Side-chain swaps in a nanobody directed against toxin RelG

The target was the bacterial toxin RelG.

Target sequence: MFQVIYTAKALKSLSKLDKTQARLIVAWIEKNLVNSSNPRFTGKNIKGDLADWRYRVGNYRILCHIIDQTITIEVVNIGHRKDIYK

Starting nanobody, with both chains numbered sequentially rather than by an antibody scheme: QWQLVESGGGLVQAGGSLRLSCTASGFTLKDLSTGWYRQTAGNEREWVAAIFSIGVELYADSVKGRFTISRDNAKNTVYLQMNSLKPEDTAVYYCAASDLFTARNERAYDYWGQGTPVTVSS

The two are predicted to dock like this:
């Protein structure tokens, strides 16, 4: 089962969100990613140096690096769809 | 020399309320994830609720709407307000804390209290 870790950048992004939005995103991650067996069941592959997978929660995107070797989903960044890829 | 100490457990009738407290000494809860777990005899521990360093609260579906977790940083204490209690809520309740950003990853919690029993009679 996959564990989830957060980078400093991801936690900083979460801290800047209003609490209601942060709660929705964190709840989604805890329900769908923490202790998951198939993290690629949802979301999309993306091309990135630090992130290779993306999930969506409303207008927000969760950029991740899925590391099969350590059975780990690393949340790299969280942000609004218009800002996240910049 | 660190401790997490739970208090506030006891016997209560169905429909009643209890407030559990979890106070840390020897370390500070402010920047940690703090959670409540519960366990009945012969079963695995069940996650109940968590509060993250950023103040976000999450709840297990079985307690959502009835339980509220909160943190008082000045008292270095996390609370679990349990309302509309049911016989199914009978368990030993454990407080736990982690320096990782987590709610449901039980293995990430390094600090555990000894537990406070709660009995809900019908």
């Amino acid at each position: 089962m996959f564990q989830v870790i957060y980078t400093a950048k991801a936690l900083k992004s979460l801290s800047k969100l209003d609490k209601t939005q942060a709660r929705l995103i964190v709840a989604w991650i805890e329900k769908n990613l923490v202790n998951s067996s198939n993290p690629r069941f949802t979301g999309k592959n993306i091309k990135g140096d630090l992130a290779d997978w993306r999930y969506r929660v409303g207008n927000y995107r969760i950029l991740c690096h899925i590391i099969d070797q350590t059975i780990t989903i690393e949340v790299v960044n969280i942000g609004h769809r218009k800002d996240i890829y910049k | 020399q660190w401790q997490l100490v739970e208090s506030g457990g006891g016997l209560v009738q169905a429909g009643g309320s209890l407030r559990l407290s979890c106070t840390a000494s020897g370390f500070t809860l402010k920047d940690l994830s703090t959670g409540w777990y519960r366990q009945t005899a012969g079963n695995e521990r069940e996650w109940v609720a968590a509060i993250f360093s950023i103040g976000v609260e999450l709840y297990a579906d079985s307690v959502k709407g009835r339980f509220t977790i909160s943190r008082d940083n000045a008292k270095n204490t996390v609370y679990l307000q349990m309302n509309s209690l049911k016989p199914e809520d009978t368990a030993v309740y454990y407080c736990a804390a982690s320096d990782l950003f987590t709610a449901r990853n039980e293995r990430a919690y390094d600090y555990w209290g000894q537990g406070t029993p709660v009995t809900v009679s019908s």

All structures and binding outcomes below were predicted from models of the interface, and none was measured.

1. The Thr102Ser form was predicted to perform far worse against the target than the starting design, which served as the first reference. Thr102, in the binder's CDR3, had only grazed target Glu30, yet with serine the binder could not be placed reliably. So faint a contact did not explain the cost of losing a methyl group.

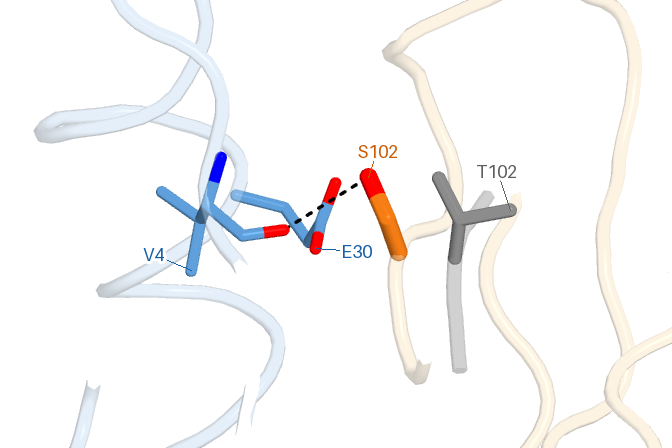
Thr102Ser is shown with target Val4 and Glu30, with the old side chain in gray, the new one in orange and target residues in blue. In every panel, a dashed line is a polar contact in that particular model; the description keeps to bonds found in a majority of the models.

2. Phe52Ile was predicted to be highly detrimental to binding. In CDR2, Phe52 had rested against the target's helical residues Val26 and Glu30, and the variant had no dependable binding geometry. A smaller, β-branched side chain may have been unable to supply the packing that this arrangement needed.

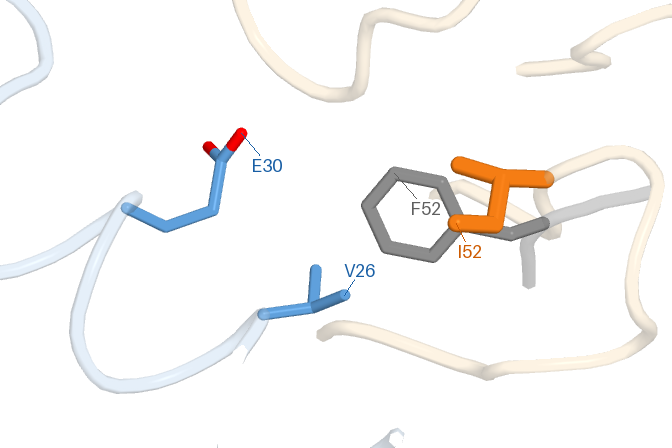
Phe52Ile is shown with target Val26 and Glu30.

3. With Arg104Asn, the modelled binder gripped the target much worse. Arg104 of CDR3 had hydrogen-bonded through its main chain to target Glu30 and had also bonded to that residue's backbone. No convincing complex emerged with asparagine, which was perhaps too short to maintain this anchorage.

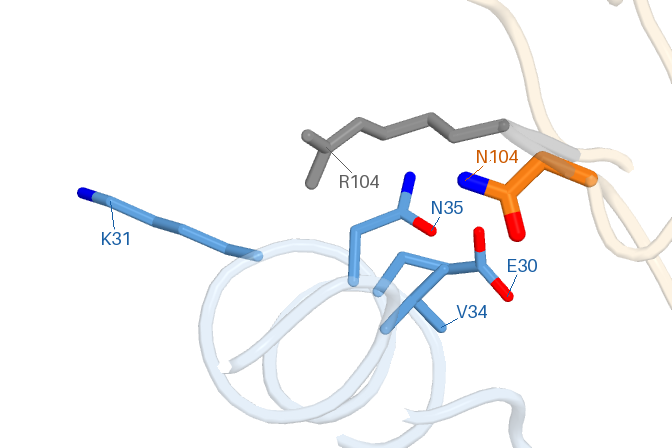
Arg104Asn is shown with target Glu30, Lys31, Val34 and Asn35.

4. The binder with Leu100Arg was expected to bind more avidly than the reference. Leu100 of CDR3 had made no lasting contact, whereas arginine brushed Gln3 on a target strand. Elsewhere, binder Glu57 lost its salt bridge to target Lys19. These changes offered no clear reason for the gain. The variant became the reference.

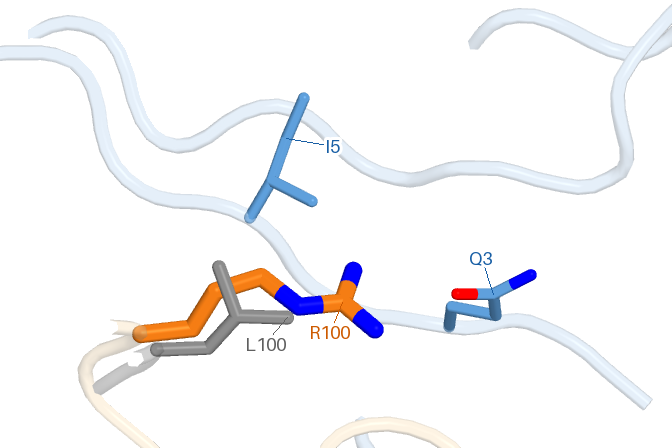
Leu100Arg is shown with target Gln3 and Ile5.

5. Once Val56Ile and Thr102Trp were made, the predicted grip was looser than that of the reference. In CDR2, Ile56 kept valine's packing against target Ala22 and Arg23 and also reached Val26. Trp102 left target Glu30 and merely skimmed Val4, Ile5 and Tyr6. The binder shifted, bringing its Phe52 from target Glu30 onto Tyr6 and Leu11, and its Ile54 onto Leu14. Binder Leu58 and Phe101 parted from target Ala27 and Leu14, respectively. The added bulk may have disturbed the fit, although neither swap was tested alone.

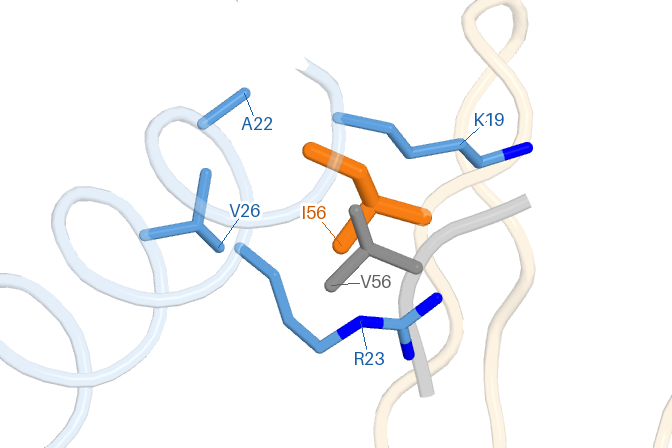
Val56Ile is shown with target Lys19, Ala22, Arg23 and Val26.

6. The form carrying Arg104Asp and Arg107Lys performed far worse than the reference in the model. Asp104 lost arginine's hydrogen bonds with target Glu30, and Lys107, also in CDR3, lost a light touch on target Gln3. The binder moved, and the backbone of its Ala103 no longer bonded to Glu30. Together with step 3, this suggested that a short side chain at 104 could not secure the loop, and a negative charge near Glu30 probably added to the cost.

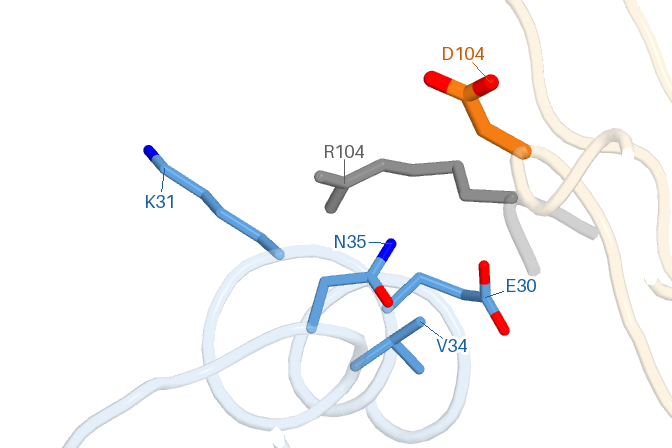
Arg104Asp is shown with target Glu30, Lys31, Val34 and Asn35.

7. Applied together, Asp99Glu, Thr102Ser and Ala103Arg were predicted to benefit binding. Ala103 had packed against target Glu30 and bonded to it through the main chain, whereas Arg103 formed a salt bridge with it and lay against target Val34. Glu99 reached target Ala8, where aspartate had lacked a stable partner, and Ser102 settled on target Ile5. As the binder repositioned, its Phe52 exchanged target Glu30 for Tyr6, Leu11 and Leu14, while its Leu58 left Ala27 and its Phe101 left Leu11. The serine that had been so costly in step 1 was thus accommodated, possibly because the loop now sat differently. All three swaps were carried forward.

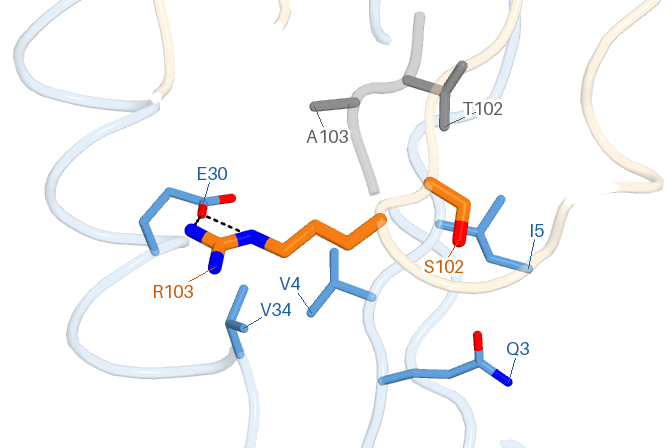
Ala103Arg and Thr102Ser are shown with target Gln3, Val4, Ile5, Glu30 and Val34, with the old binder laid onto the new pose.

8. With Ser33Arg, Glu99Arg and Arg100Glu, the computed grip was much worse. Ser33 of CDR1 had lightly touched target Leu11, while Glu99 had packed against target Ala8, and Arg100 against Thr7 and Ala8. The variant could not be positioned with confidence. Either a bulky charged residue beside Leu11 or the charge reversals in CDR3 could have been responsible.

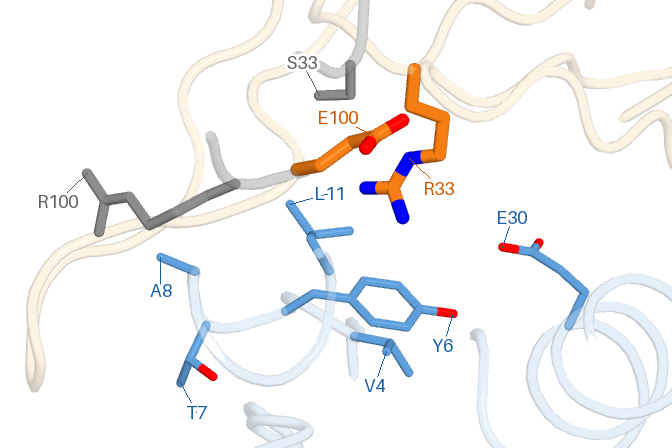
Arg100Glu and Ser33Arg are shown with target Val4, Tyr6, Thr7, Ala8, Leu11 and Glu30.

9. The binder with Ser53Asn was expected to bind less avidly than the reference. Ser53 of CDR2 had scarcely reached the target's helical Leu11 and Ser15, whereas asparagine packed against Leu11 and hydrogen-bonded to its backbone. However, binder Val56 lost target Ala22 and binder Arg100 lost target Ala8. The local gain appeared to be outweighed by poorer packing elsewhere.

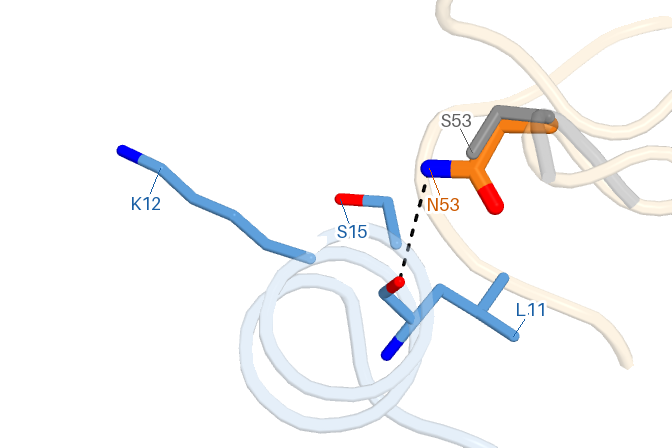
Ser53Asn is shown with target Leu11, Lys12 and Ser15.

10. Once Arg103Met was made, the binder was predicted to hold the target far more loosely. Methionine lost both the salt bridge to target Glu30 and the packing against Val34, retaining only a glancing contact with Glu30. In the altered pose, binder Ile54, Arg104 and Asn105 met target Leu14, Glu30 and Gln3, respectively, but binder Phe52 left Leu11 and Leu14, and Glu99 left Ala8. This single swap suggested that length and flexibility could not replace arginine's charge.

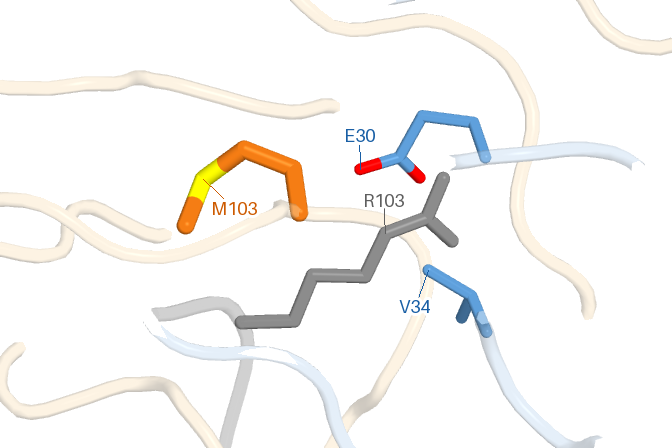
Arg103Met is shown with target Glu30 and Val34.

11. The form with Phe52Leu and Ala108Val was predicted to perform better than the reference. Val108 of CDR3 packed against target Ile5, where alanine had made no persistent contact. Leu52 kept target Val26 but gave up Tyr6, Leu11 and Leu14, and binder Ile54 took up contact with Leu14. Binder Val56 and Glu99 lost target Ala22 and Ala8, respectively. The new hydrophobic packing may have more than offset these losses, although the contributions of the swaps were not separated. Both entered the reference.

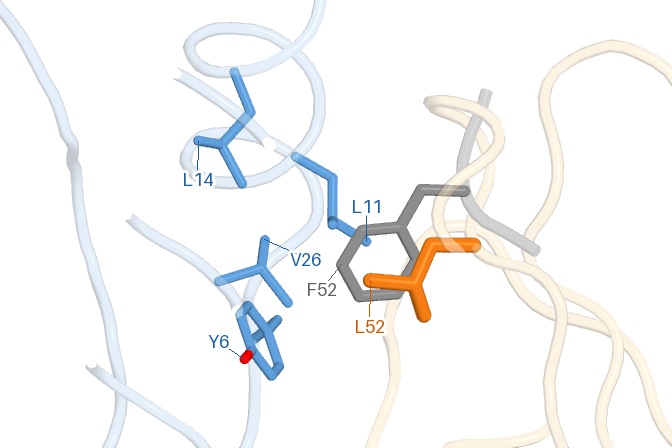
Phe52Leu is shown with target Tyr6, Leu11, Leu14 and Val26.

12. Applied to this binder, Arg100Leu was predicted to be detrimental. Both side chains lay against target Thr7, so the contacts did not account for the difference. The result nonetheless agreed with step 4 in favoring arginine over leucine here.

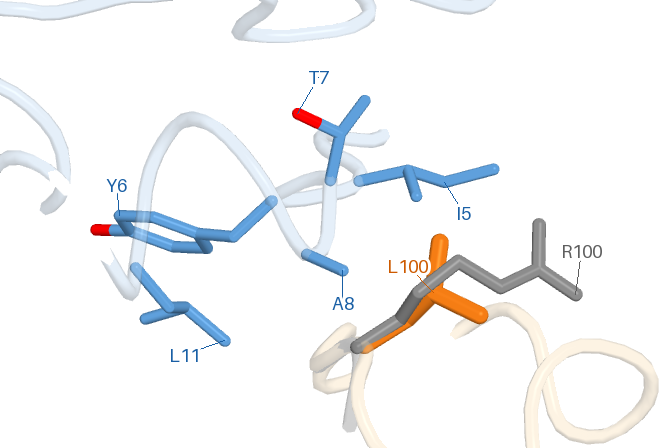
Arg100Leu is shown with target Ile5, Tyr6, Thr7, Ala8 and Leu11.

13. With Phe101Tyr and Arg103Ser, the modelled binder gripped the target worse. Tyr101 preserved phenylalanine's packing and backbone-to-backbone hydrogen bond with target Tyr6. Ser103 lost the salt bridge to target Glu30 and only grazed Val34. Binder Leu52 gained target Leu11, while binder Arg104 lost its bond to the backbone of target Met1. Given step 10, removal of the arginine was the likelier cause.

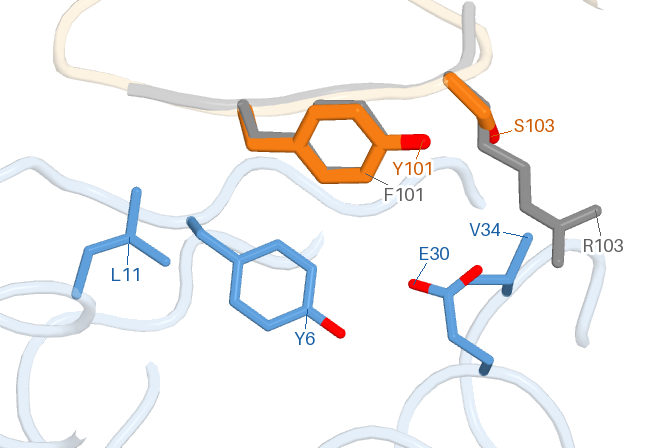
Phe101Tyr and Arg103Ser are shown with target Tyr6, Leu11, Glu30 and Val34.

14. The binder with Val56Ile, Arg100Glu and Arg103Pro was expected to bind far less avidly than the reference. Ile56 added target Ala22 to its contacts with Arg23 and Val26. Glu100 still met target Thr7 but placed its negative charge near target Glu74, and Pro103 traded the salt bridge and Val34 packing for faint contacts with target Val4 and Glu30. Binder Leu52 moved from target Val26 to Leu11, and binder Arg104 again lost Met1. Charge repulsion and the missing salt bridge plausibly both contributed.

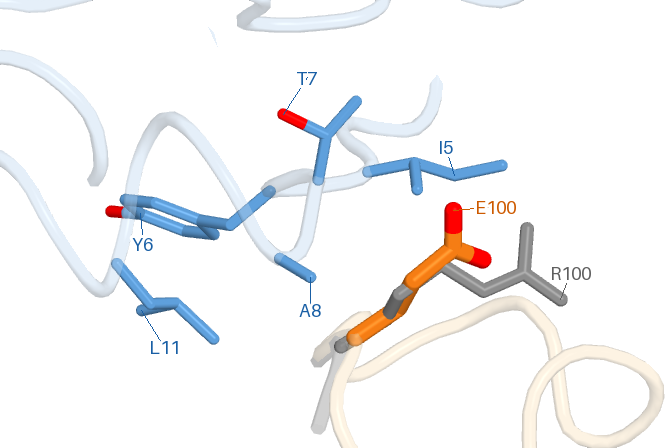
Arg100Glu is shown with target Ile5, Tyr6, Thr7, Ala8 and Leu11.

15. Once Arg103Tyr was made, the computed grip was much looser than that of the reference. Tyrosine still rested on target Val34 but could form no salt bridge with Glu30, which also lost its contact with binder Leu58. Packing against Val34 therefore seemed insufficient without the positive charge.

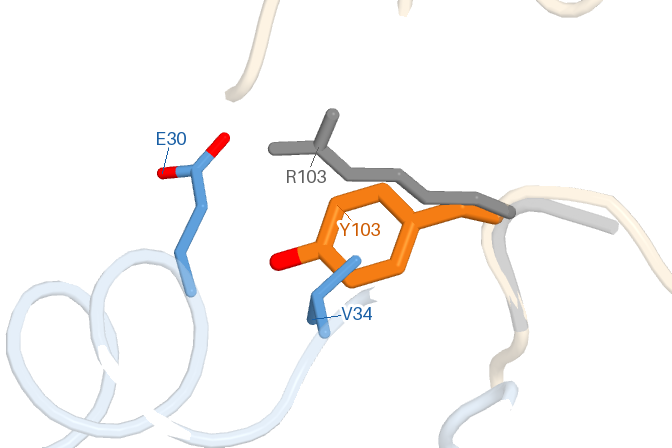
Arg103Tyr is shown with target Glu30 and Val34.

16. The form with Ser102Thr, Arg103Ala and Val108Ala, all returns to starting residues, was predicted to perform far worse than the reference. Ser102 had bonded to the backbone of target Val4 and packed against Ile5, whereas threonine only brushed Glu30. Ala103 regained its main-chain bond and packing with target Glu30 in place of the salt bridge and Val34 contact, and Ala108 lost target Ile5. The binder shifted so that its Val56, Leu58 and Phe101 met target Ala22, Ala27 and Leu11, respectively, while its Leu52 and Val56 left Val26 and its Leu58 left Glu30. The loss probably reflected a weaker hold on both the strand and the helix.

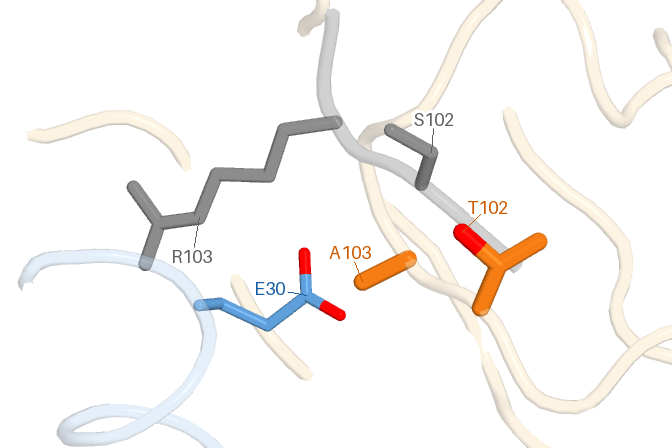
Arg103Ala and Ser102Thr are shown with target Glu30, with the old binder laid onto the new pose.

The best design was that of step 11, which carried Phe52Leu, Asp99Glu, Leu100Arg, Thr102Ser, Ala103Arg and Ala108Val. It was predicted to bind far better than the starting nanobody, and its interface was modelled with confidence.

Final sequence: QWQLVESGGGLVQAGGSLRLSCTASGFTLKDLSTGWYRQTAGNEREWVAAILSIGVELYADSVKGRFTISRDNAKNTVYLQMNSLKPEDTAVYYCAASERFSRRNERVYDYWGQGTPVTVSS

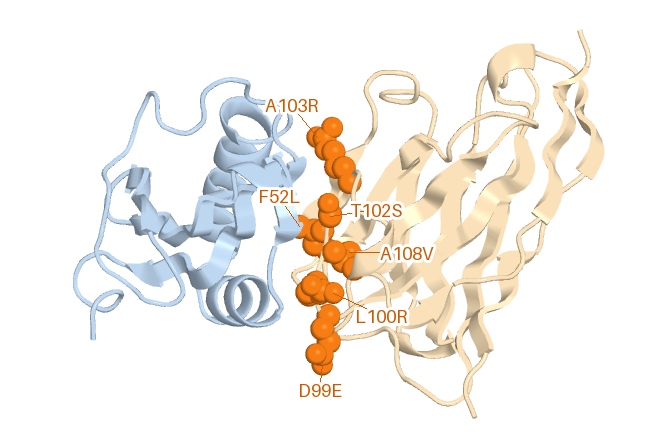
The final complex is shown with the target in pale blue, the binder in pale orange and the side chains that differ from the start as orange spheres.

Overall, the predictions favored a binder whose CDR3 engaged both the target's Gln3 to Tyr6 strand and its helical Glu30. The best-supported preference was for arginine at binder position 103, pairing with Glu30 and lying against Val34. Along the strand, binder Phe101 bonded to and packed against Tyr6, Ser102 bonded to the Val4 backbone, Asn105 bonded to Gln3, and hydrophobic Val108 covered Ile5. Arginine was also preferred at binder position 100, beside target Thr7, and at 104, where it finally bonded to target Met1 and Asn35. In CDR2, the aliphatic Leu52, Val56 and Leu58 gathered around target Val26, while Ile54 covered Leu14 and Ser15.

The predictions disfavored uncharged residues at binder position 103, short side chains at 104, leucine at 100 and asparagine at 53. Glutamate at 100 and tryptophan at 102 also appeared unfavorable, although both were tried only in combinations. Serine at 102 and an aliphatic residue at 52 featured in improved designs only alongside Arg103 and other swaps, so neither could be assumed to help alone.